# Mutating a minibinder against a Helcococcus single-stranded DNA-binding protein

The target was single-stranded DNA-binding protein from Helcococcus.

Target sequence: MNNVVLMGRLTRTPELRYLQGSNRAYIRLNIAVEKNLSKDKKQELESKGMPTADFINCVCWGTLAENIAKFVDKGSRIIINGSIQTGSYEKDGQKIYTTDVLIHNSEFIDWKNSNNGIDQTQGYKDDHNQTDSFEYTAEYNPVDDNRIPF

Starting binder: GFSYLKREVEPMIEEIREAEDPEERFQLFQDYVYFLLDEFEQNPDEFSEEEREEAKQDAAEEAEKHGFDFEGVLNNFEANQ

Here is the predicted structure of the unmutated complex.
């Protein structure tokens, strides 16, 4: 079994790429995931200017990659579910092993144009009163941003 | 065909060799391998087995120059399908 669930913030702007043959999208991300530290240890690291997060490289393919690039930016929180992949390269005569998370699913928390449901219209017409067959309703969705994720 | 593939990969290989940052160089190599494998998958009748092996051998040789985990890149791409 190879499964990972992480919540963190993007450390840099995502860069979307496409394969020429299939036009399949892919994207590389890095997310900062807060370490599970005691209050004293976290304060100690901060006083030394040391990071209190783990920095996790991720890769994502397809429509989800396009949506991440479109709706998630540097500093945004994201929840991901995926699996671990590995690789390696050489630096200064030493082998450096890489560990990446292949993202299978994601939930966006801090999107620019998202309606997180907290201020949804609440069924601006969700009165029990179906006898009105509908109307009319002025349907004001709270469209703060004008984008809808898929 | 195979001539098109060779022309398209030439600048990718050059970019890999010119990159100064080893992590960036590895990412460029991944992009090059992804391009190769995607072309083979999308055009199954345009490449002979010999041509596919030649392209993979060229990539393996480039990987060896930089210490890249070529088999890992191949396997990860196939697992993403």
């Amino acid at each position: 079994m190879n499964n990972v669930v992480l919540m963190g913030r993007l450390t840099r702007t995502p860069e979307l790429r496409y394969l020429q043959g299939s036009n399949r999208a892919y994207i590389r991300l890095n997310i900062a995931v807060e370490k599970n530290l005691s209050k004293d240890k976290k304060q100690e690291l901060e006083s030394k200017g040391m990071p209190t997060a783990d920095f996790i490289n991720c890769v994502c393919w397809g429509t989800l990659a396009e949506n991440i690039a479109k709706f998630v930016d540097k500093g945004s929180r994201i929840i991901i579910n995926g699996s671990i992949q590995t690789g390696s390269y050489e630096k200064d005569g030493q082998k450096i092993y890489t560990t990446d998370v292949l993202i299978h699913n994601s939930e966006f928390i801090d999107w620019k144009n998202s309606n997180n449901g907290i201020d949804q219209t609440q069924g601006y017409k969700d009165d029990h009163n179906q006898t009105d067959s509908f109307e009319y309703t002025a349907e004001y969705n709270p469209v703060d941003d004008n984008r809808i994720p898929f | 065909g195979f001539s098109y593939l060779k022309r398209e990969v030439e600048p990718m290989i050059e970019e890999i060799r010119e990159a100064e940052d080893p992590e960036e160089r590895f990412q460029l190599f991944q992009d090059y391998v992804y391009f190769l494998l995607d072309e083979f998958e999308q055009n199954p009748d345009e490449f002979s087995e010999e041509e596919r092996e030649e392209a993979k051998q060229d990539a393996a040789e480039e990987a060896e120059k930089h210490g890249f985990d070529f088999e890992g890149v191949l396997n990860n791409f196939e697992a993403n399908q």

Nothing was measured at the bench; every structure and every effect on binding was predicted by a model.

## Design 1: Gln42Met and Phe77His

With methionine in place of Gln42 and histidine in place of Phe77, the variant was predicted to bind far worse than the starting design, which remained the template. Gln42 had rested against the target's Gly21 and Ser22, and Phe77 against its Trp61. Histidine offers a smaller, more polar partner for tryptophan, but without a reliable modelled complex neither mutation could be singled out.

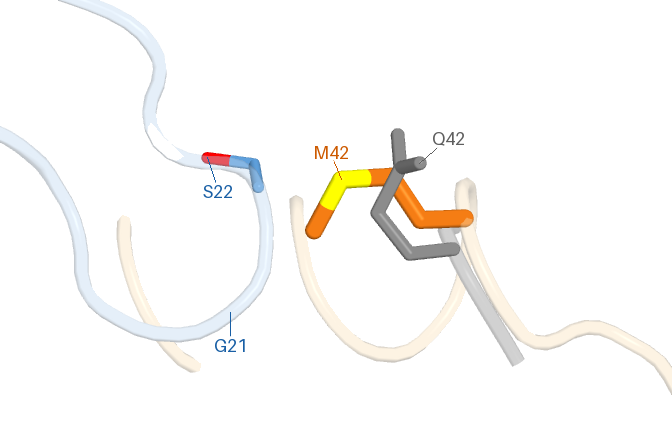
Gln42Met beside target Gly21 and Ser22, with the old side chain gray, the new one orange and target residues blue. Here and below, any dashes link polar atoms that lie close in one sampled model; some don't hold up in repeat predictions, and the text doesn't count them.

## Design 2: Glu23Ile and Phe35Leu

Isoleucine in place of Glu23 and leucine in place of Phe35 left the binder much weaker in the prediction, and were dropped. Glu23 had lain against the target's Tyr89, and Phe35 against its Gln20. Losing either the long polar side chain or the broad ring may have mattered; the binder's placement was too uncertain to tell.

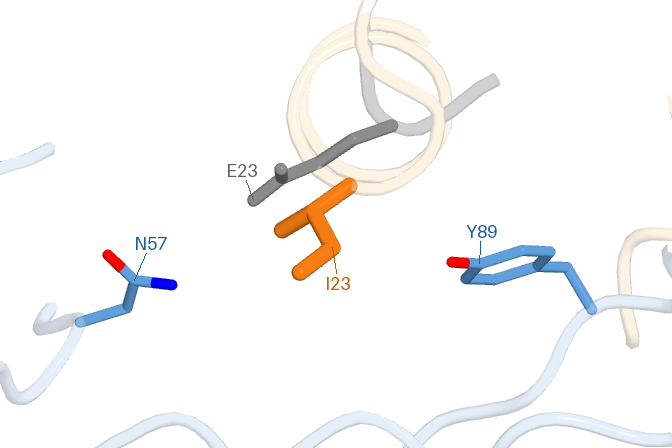
Glu23Ile with target Asn57 and Tyr89.

## Design 3: Met12Tyr

The variant with tyrosine in place of Met12 gained predicted affinity and became the template. In helix 1, methionine had made no lasting target contact, whereas tyrosine grazed the target's Gln20. The binder's Phe77 also picked up target Leu19, so the larger ring may have helped indirectly, by settling other side chains.

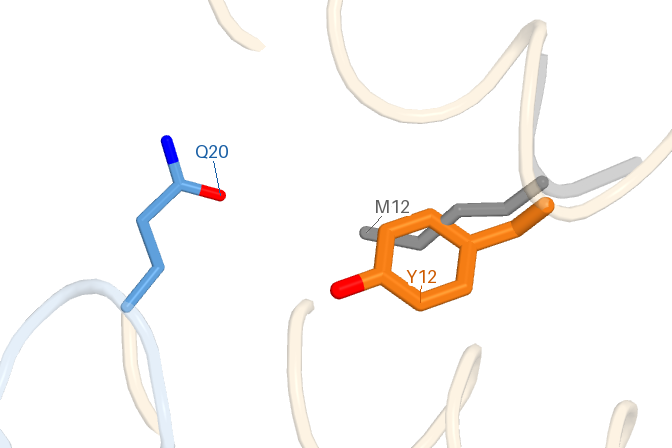
Met12Tyr with target Gln20.

## Design 4: Glu23Tyr and Asn76Thr

The computed affinity with tyrosine in place of Glu23 and threonine in place of Asn76 trailed the template's, so neither was kept. Tyr23 still met the target's Tyr89, reached Thr98, and hydrogen-bonded to Asn57 and Asp100. In helix 4, however, Asn76 had packed against target Gln85 and hydrogen-bonded to the Thr86 backbone, and threonine only brushed them. Losing the amide's grip on this strand may have outweighed the additions.

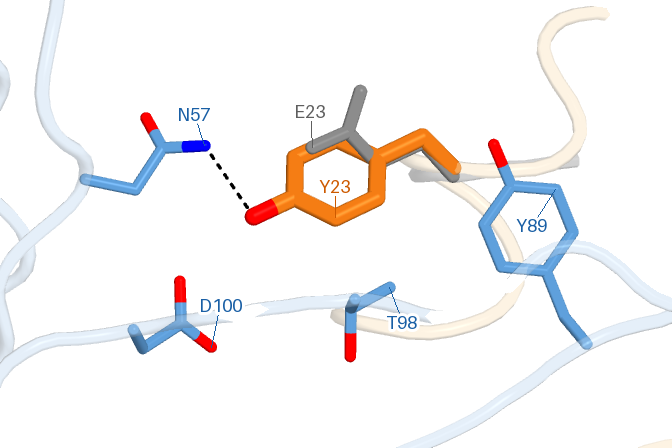
Glu23Tyr with target Asn57, Tyr89, Thr98 and Asp100.

## Design 5: Glu20Lys and Asn80Ser

Lysine in place of Glu20 and serine in place of Asn80 raised predicted affinity, giving a new template. Loop position 20 had no steady target contact with either charge. Ser80, like asparagine, lay against the target's Trp61 and Leu102 and hydrogen-bonded to Arg24 through its own backbone. These unchanged contacts did not explain the gain.

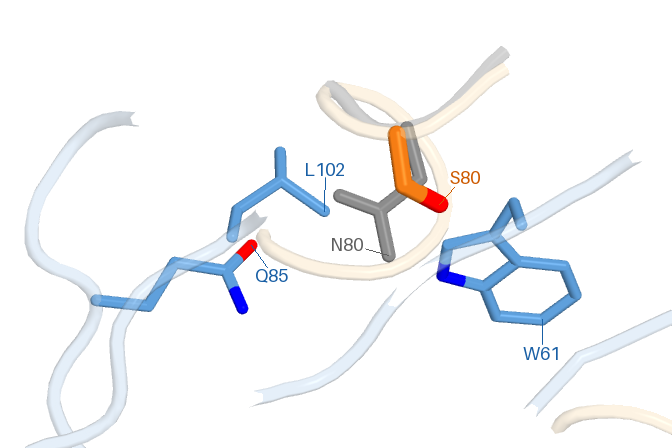
Asn80Ser with target Trp61, Gln85 and Leu102.

## Design 6: Pro22Ala and Glu24Asp

Introducing alanine in place of Pro22 and aspartate in place of Glu24 improved modelled binding, and both were carried forward. Ala22 preserved proline's packing on the target's Tyr89 and Lys91, while position 24 stayed out of contact. A backbone hydrogen bond with target Glu90 passed from the binder's His66 to Gly67, and its Phe26 lost touch with target Gly87 and Ser88. The contacts offered no clear reason for the improvement.

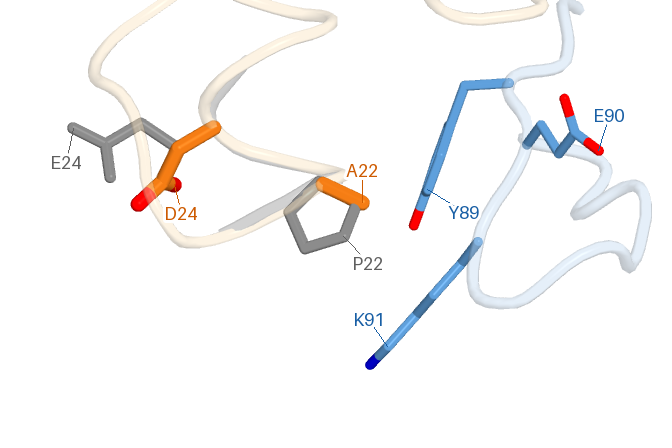
Pro22Ala and Glu24Asp with target Tyr89, Glu90 and Lys91.

## Design 7: Phe26Tyr and Asp31Leu

With tyrosine in place of Phe26 and leucine in place of Asp31, the variant was a far worse predicted binder, had no dependable docked structure, and was discarded. Phe26 had packed against the target's Tyr89 and Thr98. Asp31 had formed a salt bridge with target Arg28 and a hydrogen bond with target Tyr26. Leucine's side chain can do neither, making it the likelier cause.

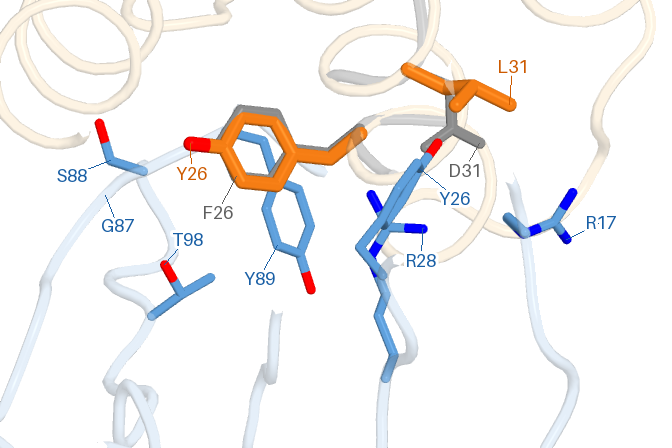
Asp31Leu and Phe26Tyr laid onto the template's pose, with target Arg17, Tyr26, Arg28, Gly87, Ser88, Tyr89 and Thr98.

## Design 8: Asp38Phe

Phenylalanine in place of Asp38 left the binder far weaker by prediction, with no trustworthy pose, and the template stood. From helix 2, Asp38 had nestled against the target's Leu19, Gly21 and Ser22, hydrogen-bonding to the backbone of the last two and to the serine side chain. A compact carboxylate suits such a cluster of donors; a bulky ring presumably forfeited those bonds and crowded the loop.

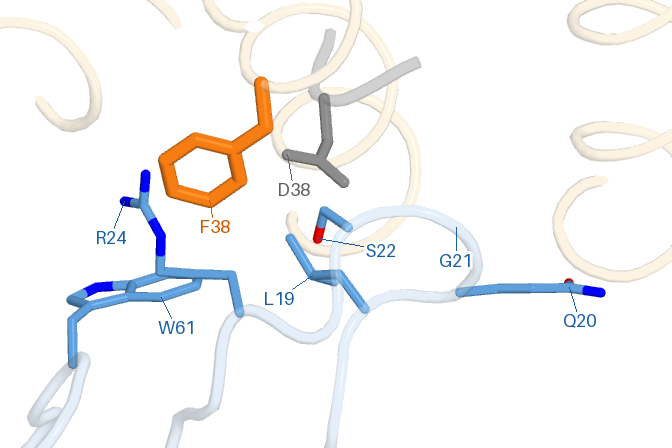
Asp38Phe with target Leu19, Gln20, Gly21, Ser22, Arg24 and Trp61.

## Design 9: Tyr4Lys and Gln27Trp

The variant with lysine in place of Tyr4 and tryptophan in place of Gln27 lost much predicted affinity and was set aside. Lys4 gave up tyrosine's faint contact with the target's Gln20. Trp27 still leaned on target Arg28, but the hydrogen bond from position 27's backbone vanished. Although new hydrogen bonds formed elsewhere, the binder's Asn76, Phe77 and Ser80 each lost a contact, suggesting that the whole binder had shifted.

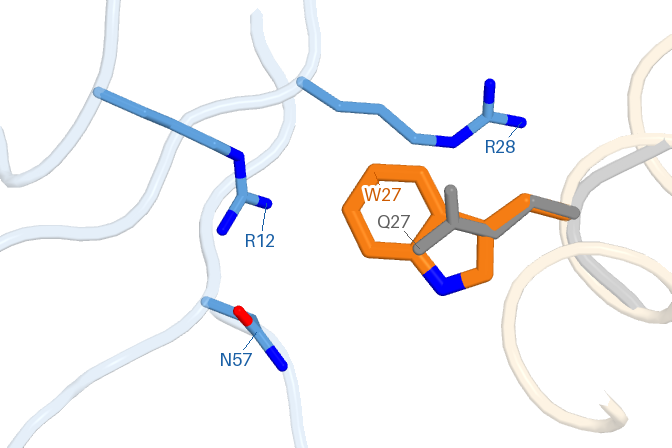
Gln27Trp with target Arg12, Arg28 and Asn57.

## Design 10: His66Leu

The modelled affinity conferred by leucine in place of His66 fell below the template's, and histidine stayed. Both residues, in helix 3, only skimmed the target's Glu90. The binder's nearby Asp69 stopped packing against target Gly87, which hinted at a disturbed loop but hardly explained the loss.

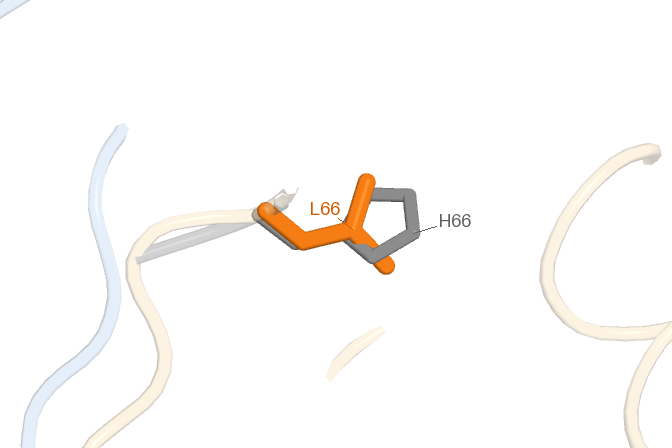
His66Leu, with no target residue close enough to draw.

## Design 11: Phe35Leu and Ser80Glu

Against the template, leucine in place of Phe35 and glutamate in place of Ser80 sharply lowered predicted affinity, and both were rejected. Leu35 merely grazed the target's Leu19 and Gln20, where the ring had packed against Gln20. Glu80 kept its packing on target Trp61 and Leu102 and hydrogen-bonded to Trp61, but lost the backbone bond to Arg24. The binder's Gln27 also lost its bond to target Arg28. Either mutation could have unsettled the fit.

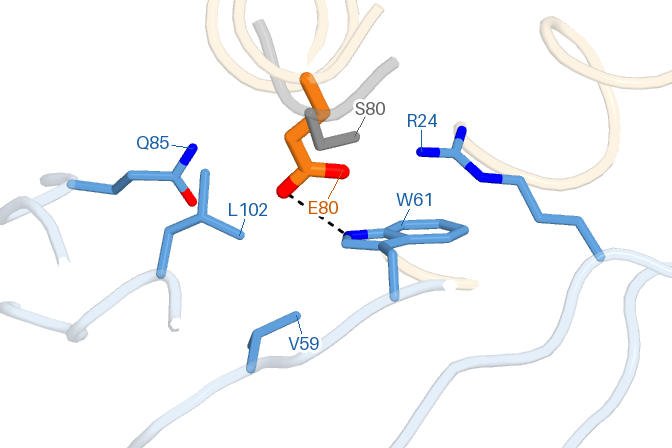
Ser80Glu with target Arg24, Val59, Trp61, Gln85 and Leu102.

## Design 12: Phe26Val and Tyr34Met

Valine in place of Phe26 and methionine in place of Tyr34 brought a steep decline in computed binding, with no credible pose, so the template was unchanged. Phe26 had covered the target's Tyr89 and Thr98, and Tyr34 its Tyr26 and Trp61. Removing two rings from helix 2 probably sacrificed close aromatic packing, though their separate contributions were unknown.

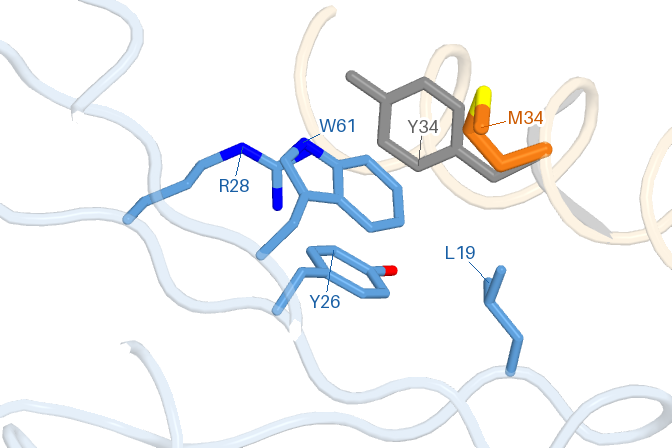
Tyr34Met laid onto the template's pose, with target Leu19, Tyr26, Arg28 and Trp61.

## Design 13: Phe26Tyr and Ala79Glu

With tyrosine in place of Phe26 and glutamate in place of Ala79, the variant was a better predicted binder and became the template. The binder's Tyr26 retained the ring's contacts with target Tyr89 and Thr98 and added Ser88. Ala79 had scarcely reached target Gln85 and Leu102; the longer glutamate hydrogen-bonded to the first and packed against the second. Either could have helped. Tyrosine's tolerance here also pointed to Asp31Leu as the trouble in design 7.

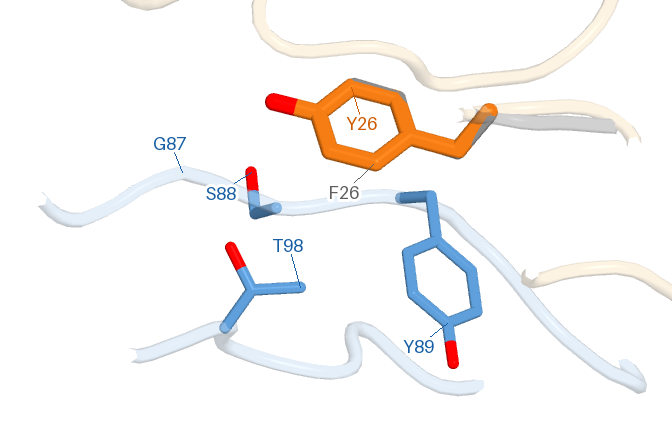
Phe26Tyr with target Gly87, Ser88, Tyr89 and Thr98.

## Design 14: Gln27Trp and Gln42Asp

Tryptophan in place of Gln27 and aspartate in place of Gln42 made the binder much weaker in the model, and were not retained. The glutamines had contacted the target's Arg28 and its Gly21–Ser22 loop, respectively, and the variant could not be placed reliably. Together with design 9, this suggested that tryptophan was too bulky at position 27, although it was never tested alone.

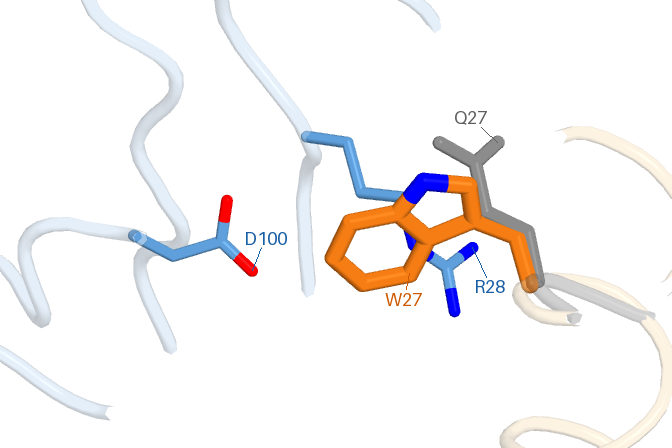
Gln27Trp laid onto the template's pose, with target Arg28 and Asp100.

## Design 15: Pro11Glu and Asp31Leu

The variant with glutamate in place of Pro11 and leucine in place of Asp31 lost a great deal of predicted affinity, lacked a convincing pose, and was dropped. Pro11 had no persistent target contact, whereas Asp31 had bonded to the target's Tyr26 and Arg28. As in design 7, putting a hydrocarbon against these polar partners was the likelier problem.

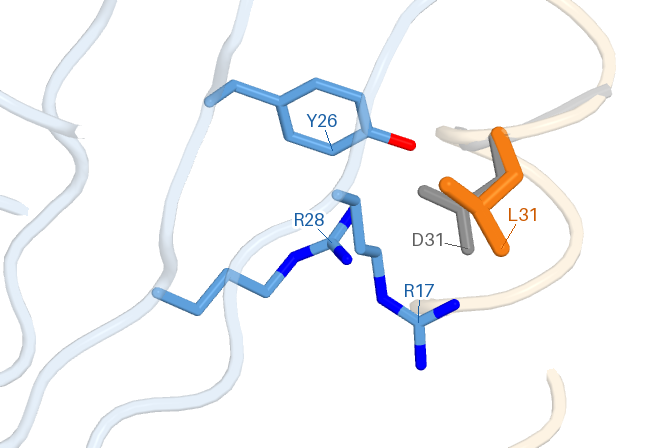
Asp31Leu laid onto the template's pose, with target Arg17, Tyr26 and Arg28.

## Design 16: Leu28Ile and Gly72Gln

The predicted affinity with isoleucine in place of Leu28 and glutamine in place of Gly72 roughly equalled that of the template, which was retained. Binder position 28 stayed out of contact. Unlike glycine, Gln72 hydrogen-bonded to the backbone and side chain of target Thr86 and packed against Gly87, a contact the binder's Asp69 lost. Extra hydrogen bonds need not pay, since they often just replace bonds to water.

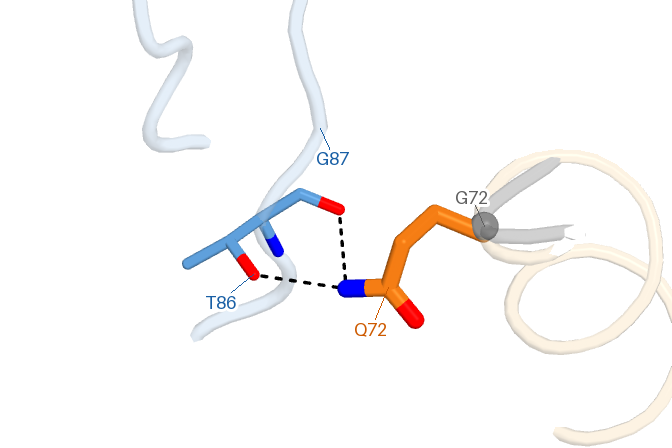
Gly72Gln with target Thr86 and Gly87.

## Design 17: Phe35Leu and Asn76Leu

Leucine in place of both Phe35 and Asn76 greatly lowered computed affinity, and neither mutation was kept. Leu35 again only brushed the target's Leu19 and Gln20. Leu76 packed against target Gln85 and Leu102, but asparagine's hydrogen bonds to Gln85 and Thr86 disappeared. The binder's Phe77 and Glu79 also lost packing. Nonpolar contact seemed a poor substitute for the amide, though Phe35Leu may have contributed as much.

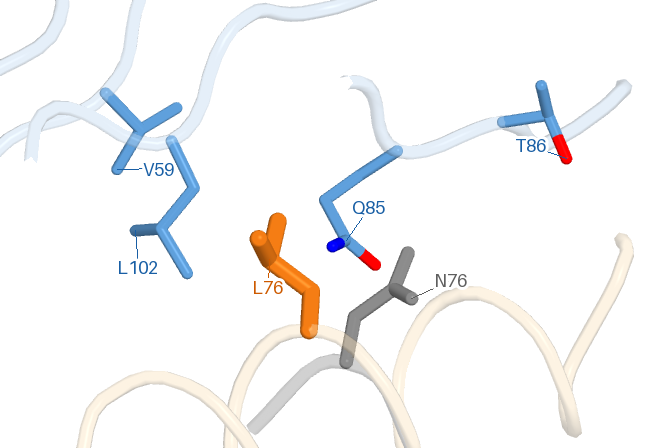
Asn76Leu with target Val59, Gln85, Thr86 and Leu102.

## What the predictions favored

Design 13 was the best overall, predicted to bind far better than the start. It carried Met12Tyr, Glu20Lys, Pro22Ala, Glu24Asp, Phe26Tyr, Ala79Glu and Asn80Ser.

Final binder: GFSYLKREVEPYIEEIREAKDAEDRYQLFQDYVYFLLDEFEQNPDEFSEEEREEAKQDAAEEAEKHGFDFEGVLNNFEESQ

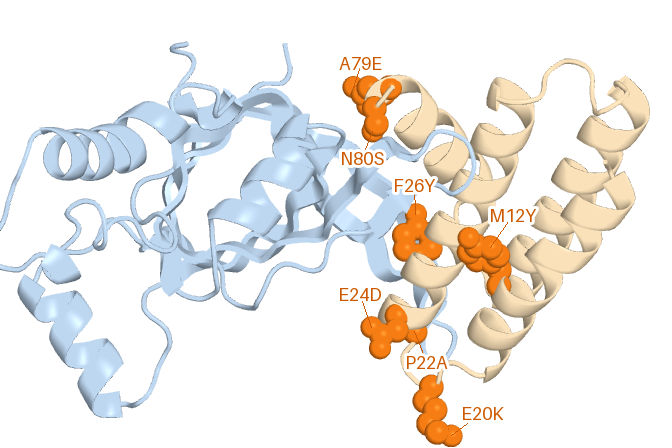
The final complex, with the target pale blue, the binder pale orange and side chains differing from the start as orange spheres.

The predictions favored two aspartates on helix 2: Asp31 for the target's Arg28 and Tyr26, and Asp38 for its Gly21–Ser22 loop. Around them, they favored rings at binder position 26 against target Tyr89, at 34 and 77 against Trp61, and at 35 against Gln20, with glutamines kept at 27 and 42. On helix 4, they favored polar side chains: Asn76 and Glu79 for the target strand bearing Gln85, and a small Ser80 beside Trp61. Tyrosine at binder position 12 helped from the margin.

They disfavored nonpolar replacements for either aspartate or Asn76, tryptophan at 27, leucine at 35 or 66, and the loss of interface rings. Among these changes, only Asp38Phe and His66Leu were tested alone; the other cautions rested on paired mutations.